# Designing a nanobody against an OmpA family protein

The target was an OmpA family protein from a Gammaproteobacteria bacterium.

Target sequence: MVPTDDDGRAVSTTFNFEFDKSDISTADFTRLQQIAKRLTEHRDRTATISGHCDERGTREYNLALGERRAKAVADFLMSAGVRESQITTKSMGEEVPLDAASTEAAWAKNRRAVIDIR

Starting nanobody, numbered sequentially along the chain: QVQLQESGGGLVQAGGSLRLSCAASGTTFSASDVGWYRQAPGKEREFVATIISSGFTFYADSVKGRFTISRDNAKNTVYLQMNSLKPEDTAVYYCAVLQRSSDPGGIGRRYWGQGTQVTVSS

Predicted structure:
């Protein structure tokens, strides 16, 4: 299932974070609500939310930070009406970068949570 | 632990208005996300509206423009103003609070009130 906006256009399921933060940006609220709407309409579907970090910090620290990022997205979806039974969270820590370069541009891409709807 | 008390339900004519209240205790209300859900006979409970701790609001499409959710943190109370009511709005309305988990990786738990009946006659 590909979540869509009110016009039927696909919406991105990747949500980025500032360095060392797990707060959901207010700019992302509408996209998250649109994903939540699709999940509430399709009770047989599930969302796996994976949290990711850039390479800075220890692997253990980043595993925990990824967990907080995934949890923040999960709690937001639940506040927007999604059932707990539809949500699974996990953390990839720093182990699955989108861009492995040691640059600010790459790190910004890596600091993310990704929703996979099945 | 979390206690939720809904009030304000009743019988109203189509086109009328009602204001529901949900008083919360046993949680840090200002840090909580609070929402309204409803369940009509023979149907599953459905999302109506939520106000998150920052004050941002979400609405189901079926009520957008007609219902308004608001909160009063000083009174630990959330309101649902329901205008232009339709017979299809007839349901038991439940207040729910999302209490965030303190465990790493744990997602929050939703706690429910007992519900208040809203009946909209045609």
């Amino acid at each position: 299932m590909v979540p869509t906006d009110d016009d039927g256009r696909a919406v991105s399921t990747t949500f980025n974070f500032e360095f060392d933060k797990s707060d959901i940006s207010t700019a992302d609220f509408t996209r998250l609500q649109q994903i939540a709407k699709r999940l509430t309409e399709h009770r047989d579907r599930t969302a796996t939310i994976s949290g990711h970090c850039d390479e800075r910090g220890t692997r253990e620290y980043n595993l925990a930070l990824g967990e907080r990022r995934a949890k923040a997205v999960a709690d937001f979806l639940m506040s927007a009406g999604v059932r707990e039974s539809q949500i699974t969270t996990k953390s990839m820590g720093e182990e699955v970068p989108l861009d492995a370069a040691s640059t600010e541009a790459a790190w910004a891409k890596n600091r993310r949570a990704v929703i996979d709807i099945r | 632990q979390v206690q939720l008390q809904e009030s304000g339900g009743g019988l109203v004519q189509a086109g009328g208005s009602l204001r529901l209240s949900c008083a919360a205790s046993g949680t840090t209300f200002s840090a909580s996300d609070v929402g309204w859900y409803r369940q009509a006979p023979g149907k599953e409970r459905e999302f109506v509206a939520t106000i998150i701790s920052s004050g941002f609001t979400f609405y189901a499409d079926s009520v957008k423009g007609r219902f308004t959710i608001s909160r009063d943190n000083a009174k630990n109370t959330v309101y649902l103003q329901m205008n232009s009511l339709k017979p299809e709005d007839t349901a038991v309305y439940y207040c729910a609070v999302l209490q965030r988990s303190s465990d790493p990786g744990g997602i929050g738990r939703r706690y429910w009130g007992q519900g208040t009946q809203v009946t909209v006659s045609s």

Nothing here was measured: all structures and outcomes were computed predictions.

## Design 1: G106A

G106, in the binder's CDR3 loop, only grazed target K71. With G106A in place, the binder was predicted to bind better, and this design became the running best.

The backbone of A106 formed a hydrogen bond to target K71. Glycine is unusually flexible, so replacing it may have steadied the loop against the target helix.

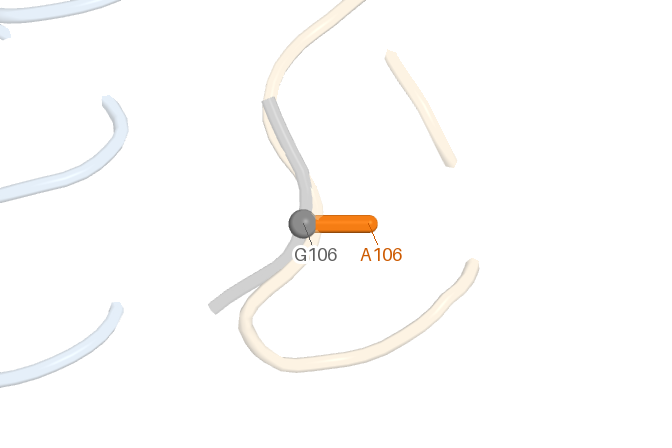
G106A, with the old side chain gray and the new one orange; target residues, blue in close-ups, are too distant to be drawn here. Each close-up shows one of several predicted models, with close polar atoms joined by dashes; the discussion ignores those that don't recur across predictions.

## Design 2: D33N, S101T and R109K

Binder D33 in CDR1 lay against target S79 and hydrogen-bonded to it. In CDR3, the S101 backbone bonded to target K71, while R109 had no lasting contact. Following these mutations, predicted binding was far weaker, and they were dropped.

N33 and T101 kept the same interactions, and K109 still had no steady partner. The contacts did not explain why such conservative changes cost so much.

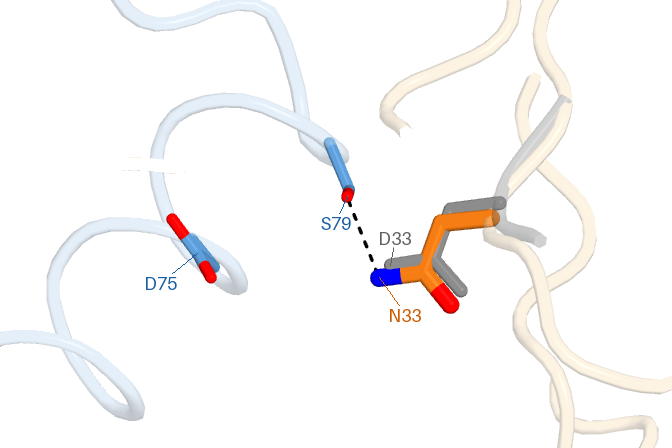
D33N, shown with target D75 and S79.

## Design 3: F58L

In the running best, F58 of CDR2 rested against target Q33 and F76. The modeled complex suggested that F58L tightened binding, and it was carried forward with G106A.

L58 kept both partners and also reached target A80. New hydrogen bonds joined binder Y37 to the backbone of target M78, and the backbone of binder Y59 to target Q33. The smaller, still hydrophobic leucine probably let the neighboring surfaces settle together.

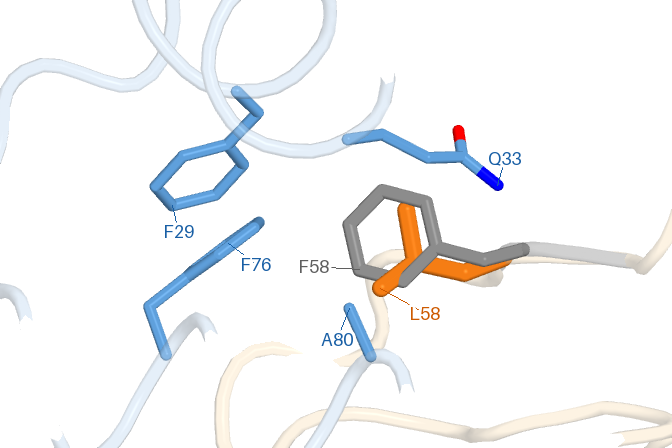
F58L among target F29, Q33, F76 and A80.

## Design 4: S54G, Y59R and R100E

In CDR2, S54 brushed target F29 and the Y59 backbone bonded to target Q33. R100 in CDR3 formed a salt bridge with target D75. Engineered into the running best, these mutations greatly loosened predicted binding and were not kept.

Binder R59 retained the backbone bond, but G54 lost contact and E100 merely skimmed target K71. Binder E44 no longer nestled against target R43, and binder D103 lost its backbone bond to target K71. Reversing a charge near the acidic target D75 was a plausible cause, though it was not tested alone.

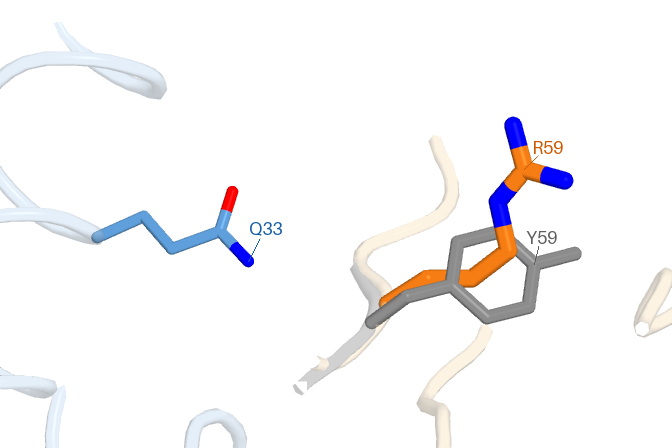
Y59R beside target Q33.

## Design 5: A106V

A106 in CDR3 hydrogen-bonded to target K71 through its backbone. When A106V was modeled, the stability of the complex was about unchanged, so alanine stayed.

V106 touched target K71 only lightly, without the hydrogen bond. This suggested that the earlier gain from alanine owed more to restraining the loop, which valine could also do, than to that bond.

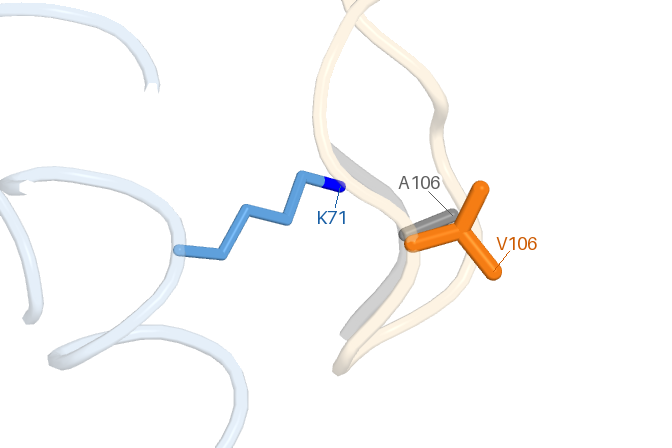
A106V beside target K71.

## Design 6: D33S, Y59F and R110W

Binder D33 hydrogen-bonded to target S79, the binder's Y59 backbone to target Q33, and R110 of CDR3 to the backbone of target M78 and V82. With all three mutations in place, the binder was expected to bind far worse, and the running best stood.

The variant could not be placed reliably, so its contacts were unknown. Tryptophan cannot reproduce arginine's spread of hydrogen-bond donors, which may have mattered, but the other mutations could also have been responsible.

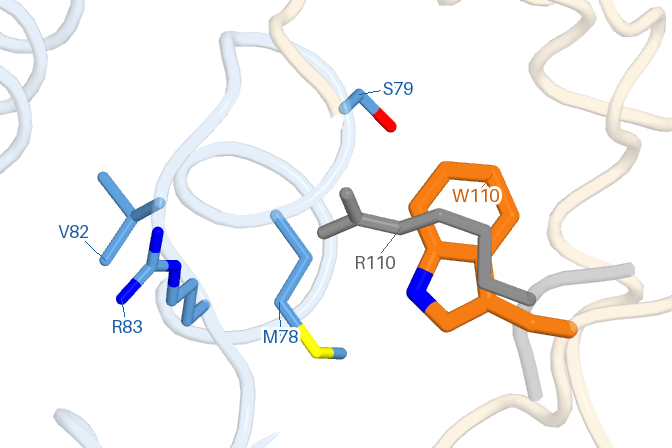
R110W with target M78, S79, V82 and R83.

## Design 7: L58S, G105R and A106P

Binder L58 sat against target Q33, F76 and A80. In CDR3, G105 grazed target E67 and T89, and the A106 backbone bonded to target K71. Following these mutations, computed binding was much weaker, and none was retained.

S58 hydrogen-bonded to target Q33 but gave up leucine's packing, and the backbone bond to target K71 passed from binder position 106 to R105. The hydrogen bonds gained with F58L disappeared, as did the salt bridge from binder R100, while binder D61 approached the like-charged target E41. These scattered changes suggested a shifted interface.

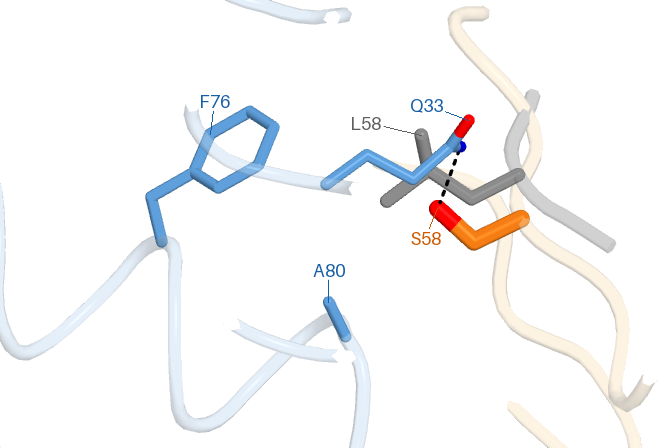
L58S with target Q33, F76 and A80.

## Design 8: F56V, L58N and I107Y

In CDR2, F56 leaned on target F29, and L58 on target Q33, F76 and A80. I107 in CDR3 covered target A74, M78 and E84. Modeling suggested that these mutations loosened binding sharply relative to the running best, and they were discarded.

No dependable arrangement of the complex emerged. Altering hydrophobic contacts in both loops at once may have removed too much of the fit.

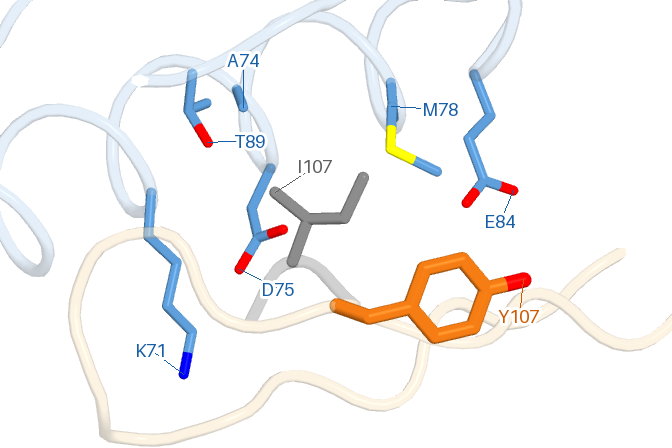
I107Y, overlaid on the earlier design's pose, with target K71, A74, D75, M78, E84 and T89.

## Design 9: D33Y, S54Y and L58Y

Binder D33 bonded to target S79, binder S54 skimmed target F29, and binder L58 fitted against target Q33, F76 and A80. Introduced into the running best, the three tyrosines severely weakened predicted binding and were left behind.

The binder's position was too uncertain to assign contacts. Each mutation added bulk, so crowding was a reasonable guess, although no single site could be blamed.

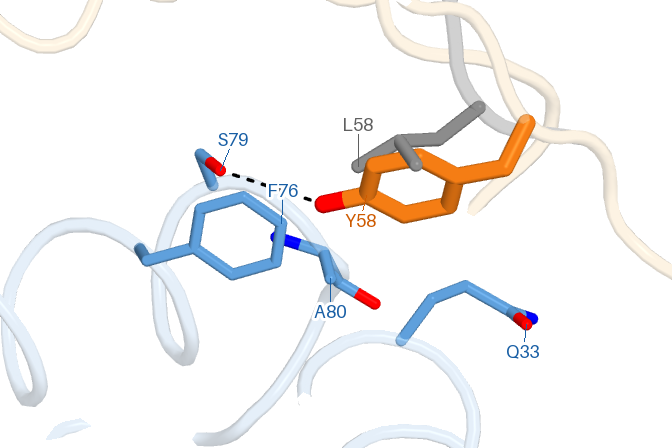
L58Y with target Q33, F76, S79 and A80.

## Design 10: D33S, S101Y and G108K

D33 in CDR1 hydrogen-bonded to target S79, while the CDR3 backbone at S101 and G108 bonded to target K71 and D75, respectively. When these mutations were modeled, the complex was strongly destabilized, and the running best was unchanged.

The prediction gave no trustworthy binding geometry. Lysine might seem a natural partner for target D75, but large side chains may have obstructed the close approach that backbone hydrogen bonds require.

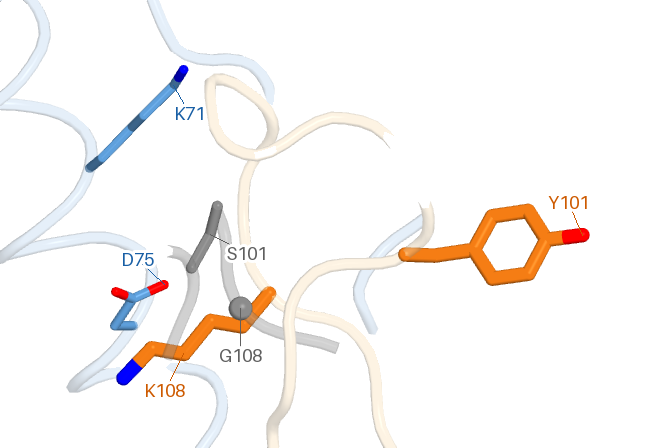
G108K and S101Y with target K71 and D75.

## Design 11: T50H

T50 in CDR2 pressed against target S79 and hydrogen-bonded to its backbone. With T50H in place, the binder was predicted to bind far worse, so threonine stayed.

This mutation alone left the binder without a reliable placement. The likely reason was size: histidine can form hydrogen bonds, but its ring probably did not fit where threonine's short side chain met the target backbone.

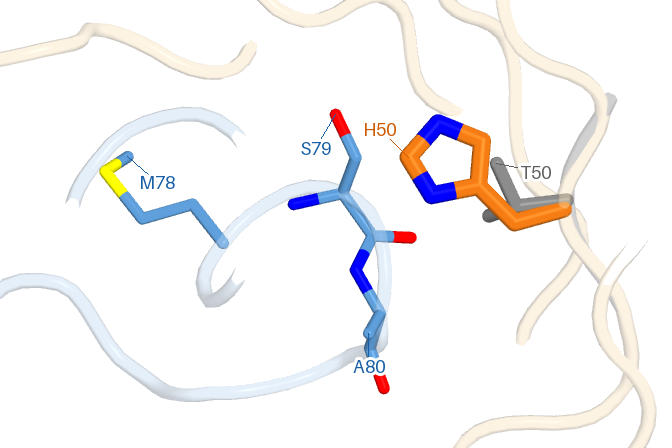
T50H, overlaid on the earlier design's pose, with target M78, S79 and A80.

## Design 12: L58R, P104G and I107Y

Binder L58 contacted target Q33, F76 and A80. In CDR3, P104 brushed target E67 and R68, and I107 lay on target A74, M78 and E84. Following these mutations, the binder was expected to bind far more weakly, and they were rejected.

R58 hydrogen-bonded to target T40 and the A80 backbone, and Y107 to target T89, while G104 remained peripheral. However, R58 left target F76, binder Y37 and Y59 lost their hydrogen bonds, and binder D61 neared the acidic target E41. The new contacts apparently could not make up for the disturbed ones.

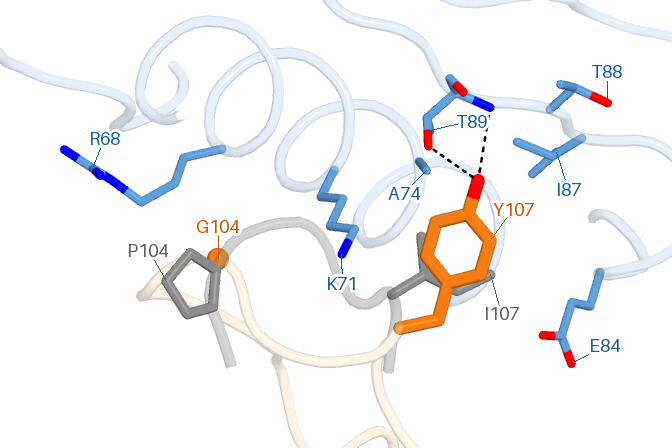
I107Y and P104G with target residues including R68, K71, A74, E84 and T89.

## Design 13: L58H, R100Y and P104W

L58 in CDR2 met target Q33, F76 and A80. In CDR3, R100 paired with target D75, and P104 lightly touched target E67 and R68. The modeling indicated much looser binding than for the running best, which was kept.

No credible docking arrangement was found. A more polar residue at binder position 58, the missing charge at 100 or the bulk at 104 could each have contributed.

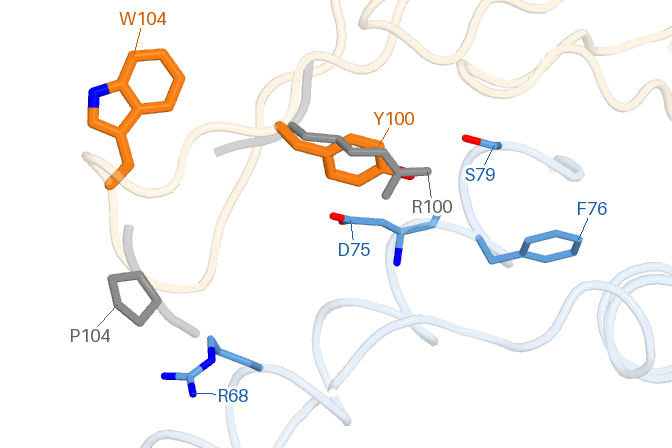
R100Y and P104W, overlaid on the earlier design's pose, with target R68, D75, F76 and S79.

## Design 14: L98Q

L98 in CDR3 was tucked against target D75 and M78. Engineered into the running best, L98Q greatly loosened computed binding and was dropped.

Q98 made only glancing contact with target D75, M78 and S79. Binder D61 gained packing against target K37, but binder D103, I107 and R110 lost interactions with target K71, E84 and V82, respectively. A polar amide probably suited the target methionine poorly, unsettling much of CDR3.

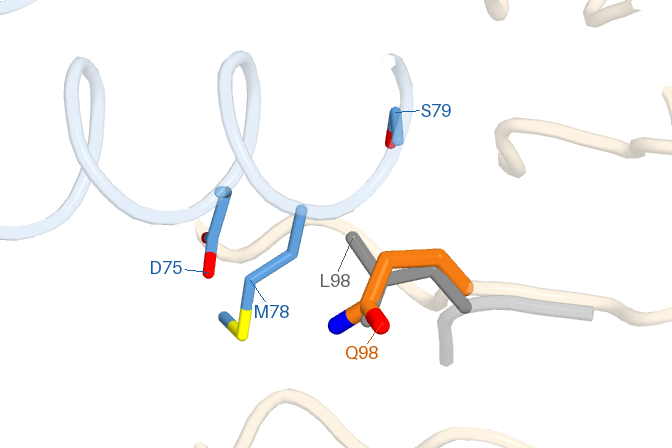
L98Q with target D75, M78 and S79.

## Design 15: G108N

The backbone of G108 in CDR3 hydrogen-bonded to target D75. When G108N was modeled, the complex was greatly destabilized, so glycine remained.

N108 still bonded to target D75, but through its side chain. Glycine probably allowed a close approach or a backbone shape that larger residues could not match, a reading also consistent with the design containing G108K.

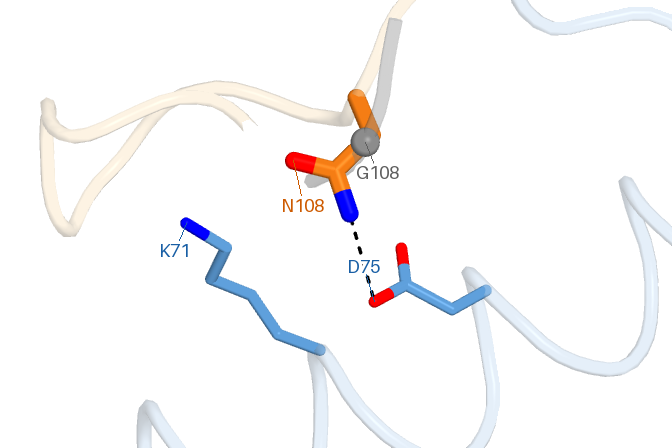
G108N with target K71 and D75.

## Design 16: G105Y

G105 in CDR3 had only faint contact with target E67 and T89. With G105Y in place, the binder was predicted to bind about equally well, and the mutation was not adopted.

Y105 just brushed target E67 and K71, and binder S101 lost its backbone bond to the latter. This edge of the interface seemed to have room for a ring but little for it to grip.

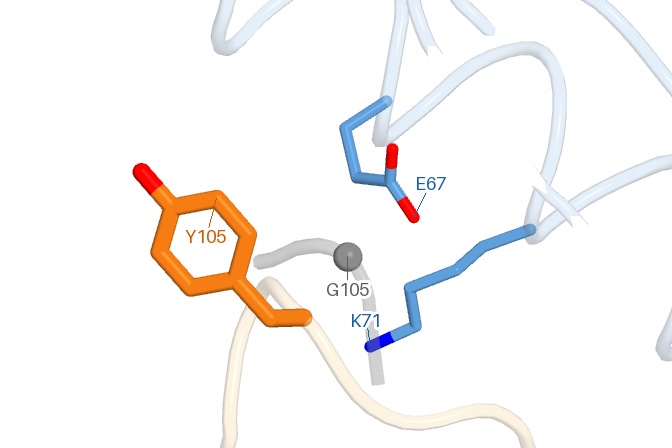
G105Y with target E67 and K71.

## Design 17: I52L, S54I and F56Y

All three positions lay in CDR2. In the running best, I52 grazed target F76, S54 grazed target F29, and F56 rested on that same F29. Following these mutations, predicted binding was stronger, and this design became the running best.

L52 now sat against target F29 and F76, while I54 and Y56 both contacted F29. Binder I107 lost its packing with target E84. Fuller hydrophobic coverage of the target phenylalanines probably explained the gain, although the credit belonged to the set as a whole.

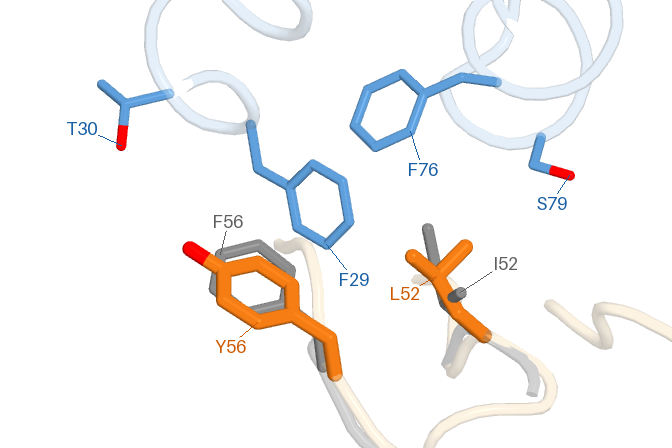
I52L and F56Y with target F29, T30, F76 and S79.

## Design 18: D103E

D103 in CDR3 now made only marginal contact with target K71. The modeled complex suggested that D103E left binding essentially unchanged, and aspartate stayed.

E103 touched target K71 just as lightly. With the charge preserved, a slightly longer side chain apparently mattered little at this peripheral site.

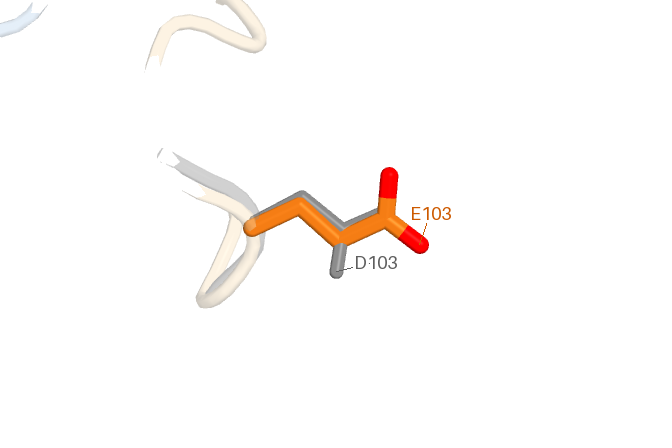
D103E, with no target residue near enough to be drawn.

## Design 19: L98E

L98 in CDR3 still lay against target D75 and M78. Built into the running best, L98E drastically loosened predicted binding and was rejected.

The binder adopted a different pose, in which E98 formed a salt bridge with target R59 and lay near the like-charged target E94. At the original site, glutamate would probably have been repelled by target D75 and, like glutamine, been a poor partner for target M78.

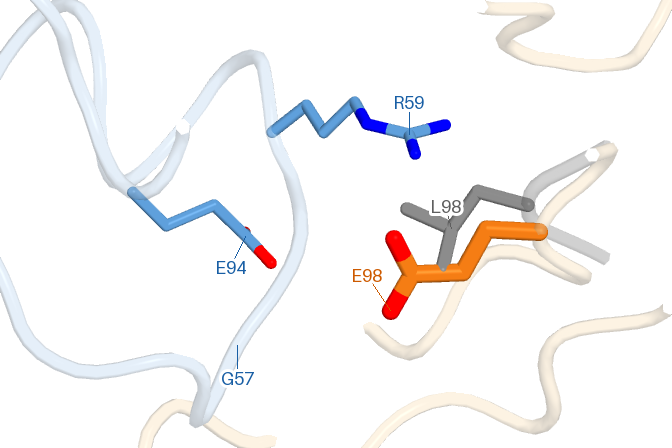
L98E, with the earlier binder overlaid on the variant's pose, beside target G57, R59 and E94.

## The final design

Design 17 was the best overall, carrying I52L, S54I, F56Y, F58L and G106A. It was predicted to bind far better than the starting nanobody, and its interface was modeled with confidence.

Final sequence: QVQLQESGGGLVQAGGSLRLSCAASGTTFSASDVGWYRQAPGKEREFVATILSIGYTLYADSVKGRFTISRDNAKNTVYLQMNSLKPEDTAVYYCAVLQRSSDPGAIGRRYWGQGTQVTVSS

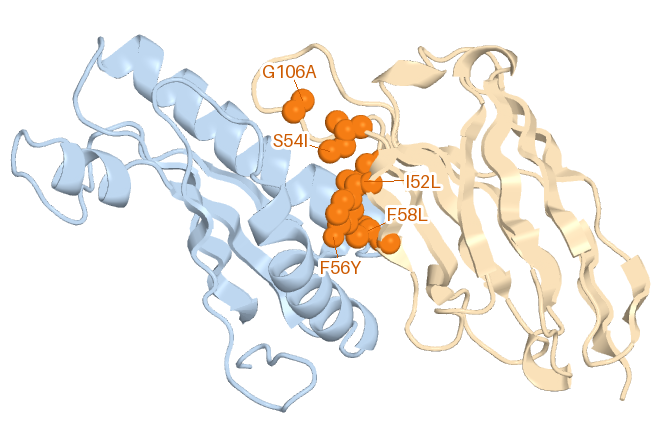
The whole final complex, with the target pale blue, the binder pale orange and side chains that differ from the start as orange spheres.

## What this target wants from a binder

The predictions favored hydrophobic coverage of target F29, F76 and A80 by CDR2, supplied by L52, I54, Y56 and L58. Leucine outperformed phenylalanine at binder position 58. Polar, charged and other aromatic replacements there fared badly, though always alongside other mutations. Around target M78, the favored binder kept aliphatic L98 and I107, with the clearest evidence at 98, where both glutamine and glutamate were very costly.

Along the target helix from K71 to S79, the predictions favored small binder residues making close hydrogen bonds, especially threonine at 50 and glycine at 108. Binder D33 and R110 supplied further polar contacts, to target S79 and to target M78, V82 and E84, respectively, but neither was changed alone. The binder's framework residues Y37, E44, F47 and D61 also contacted the target and were never varied.

At the edge of the interface, the predictions preferred alanine to glycine at binder position 106 and tolerated A106V, G105Y and D103E. They argued against adding bulk at binder positions 50 and 108, placing a polar or acidic side chain at 98, and trading well-fitted hydrophobic contacts for extra hydrogen bonds.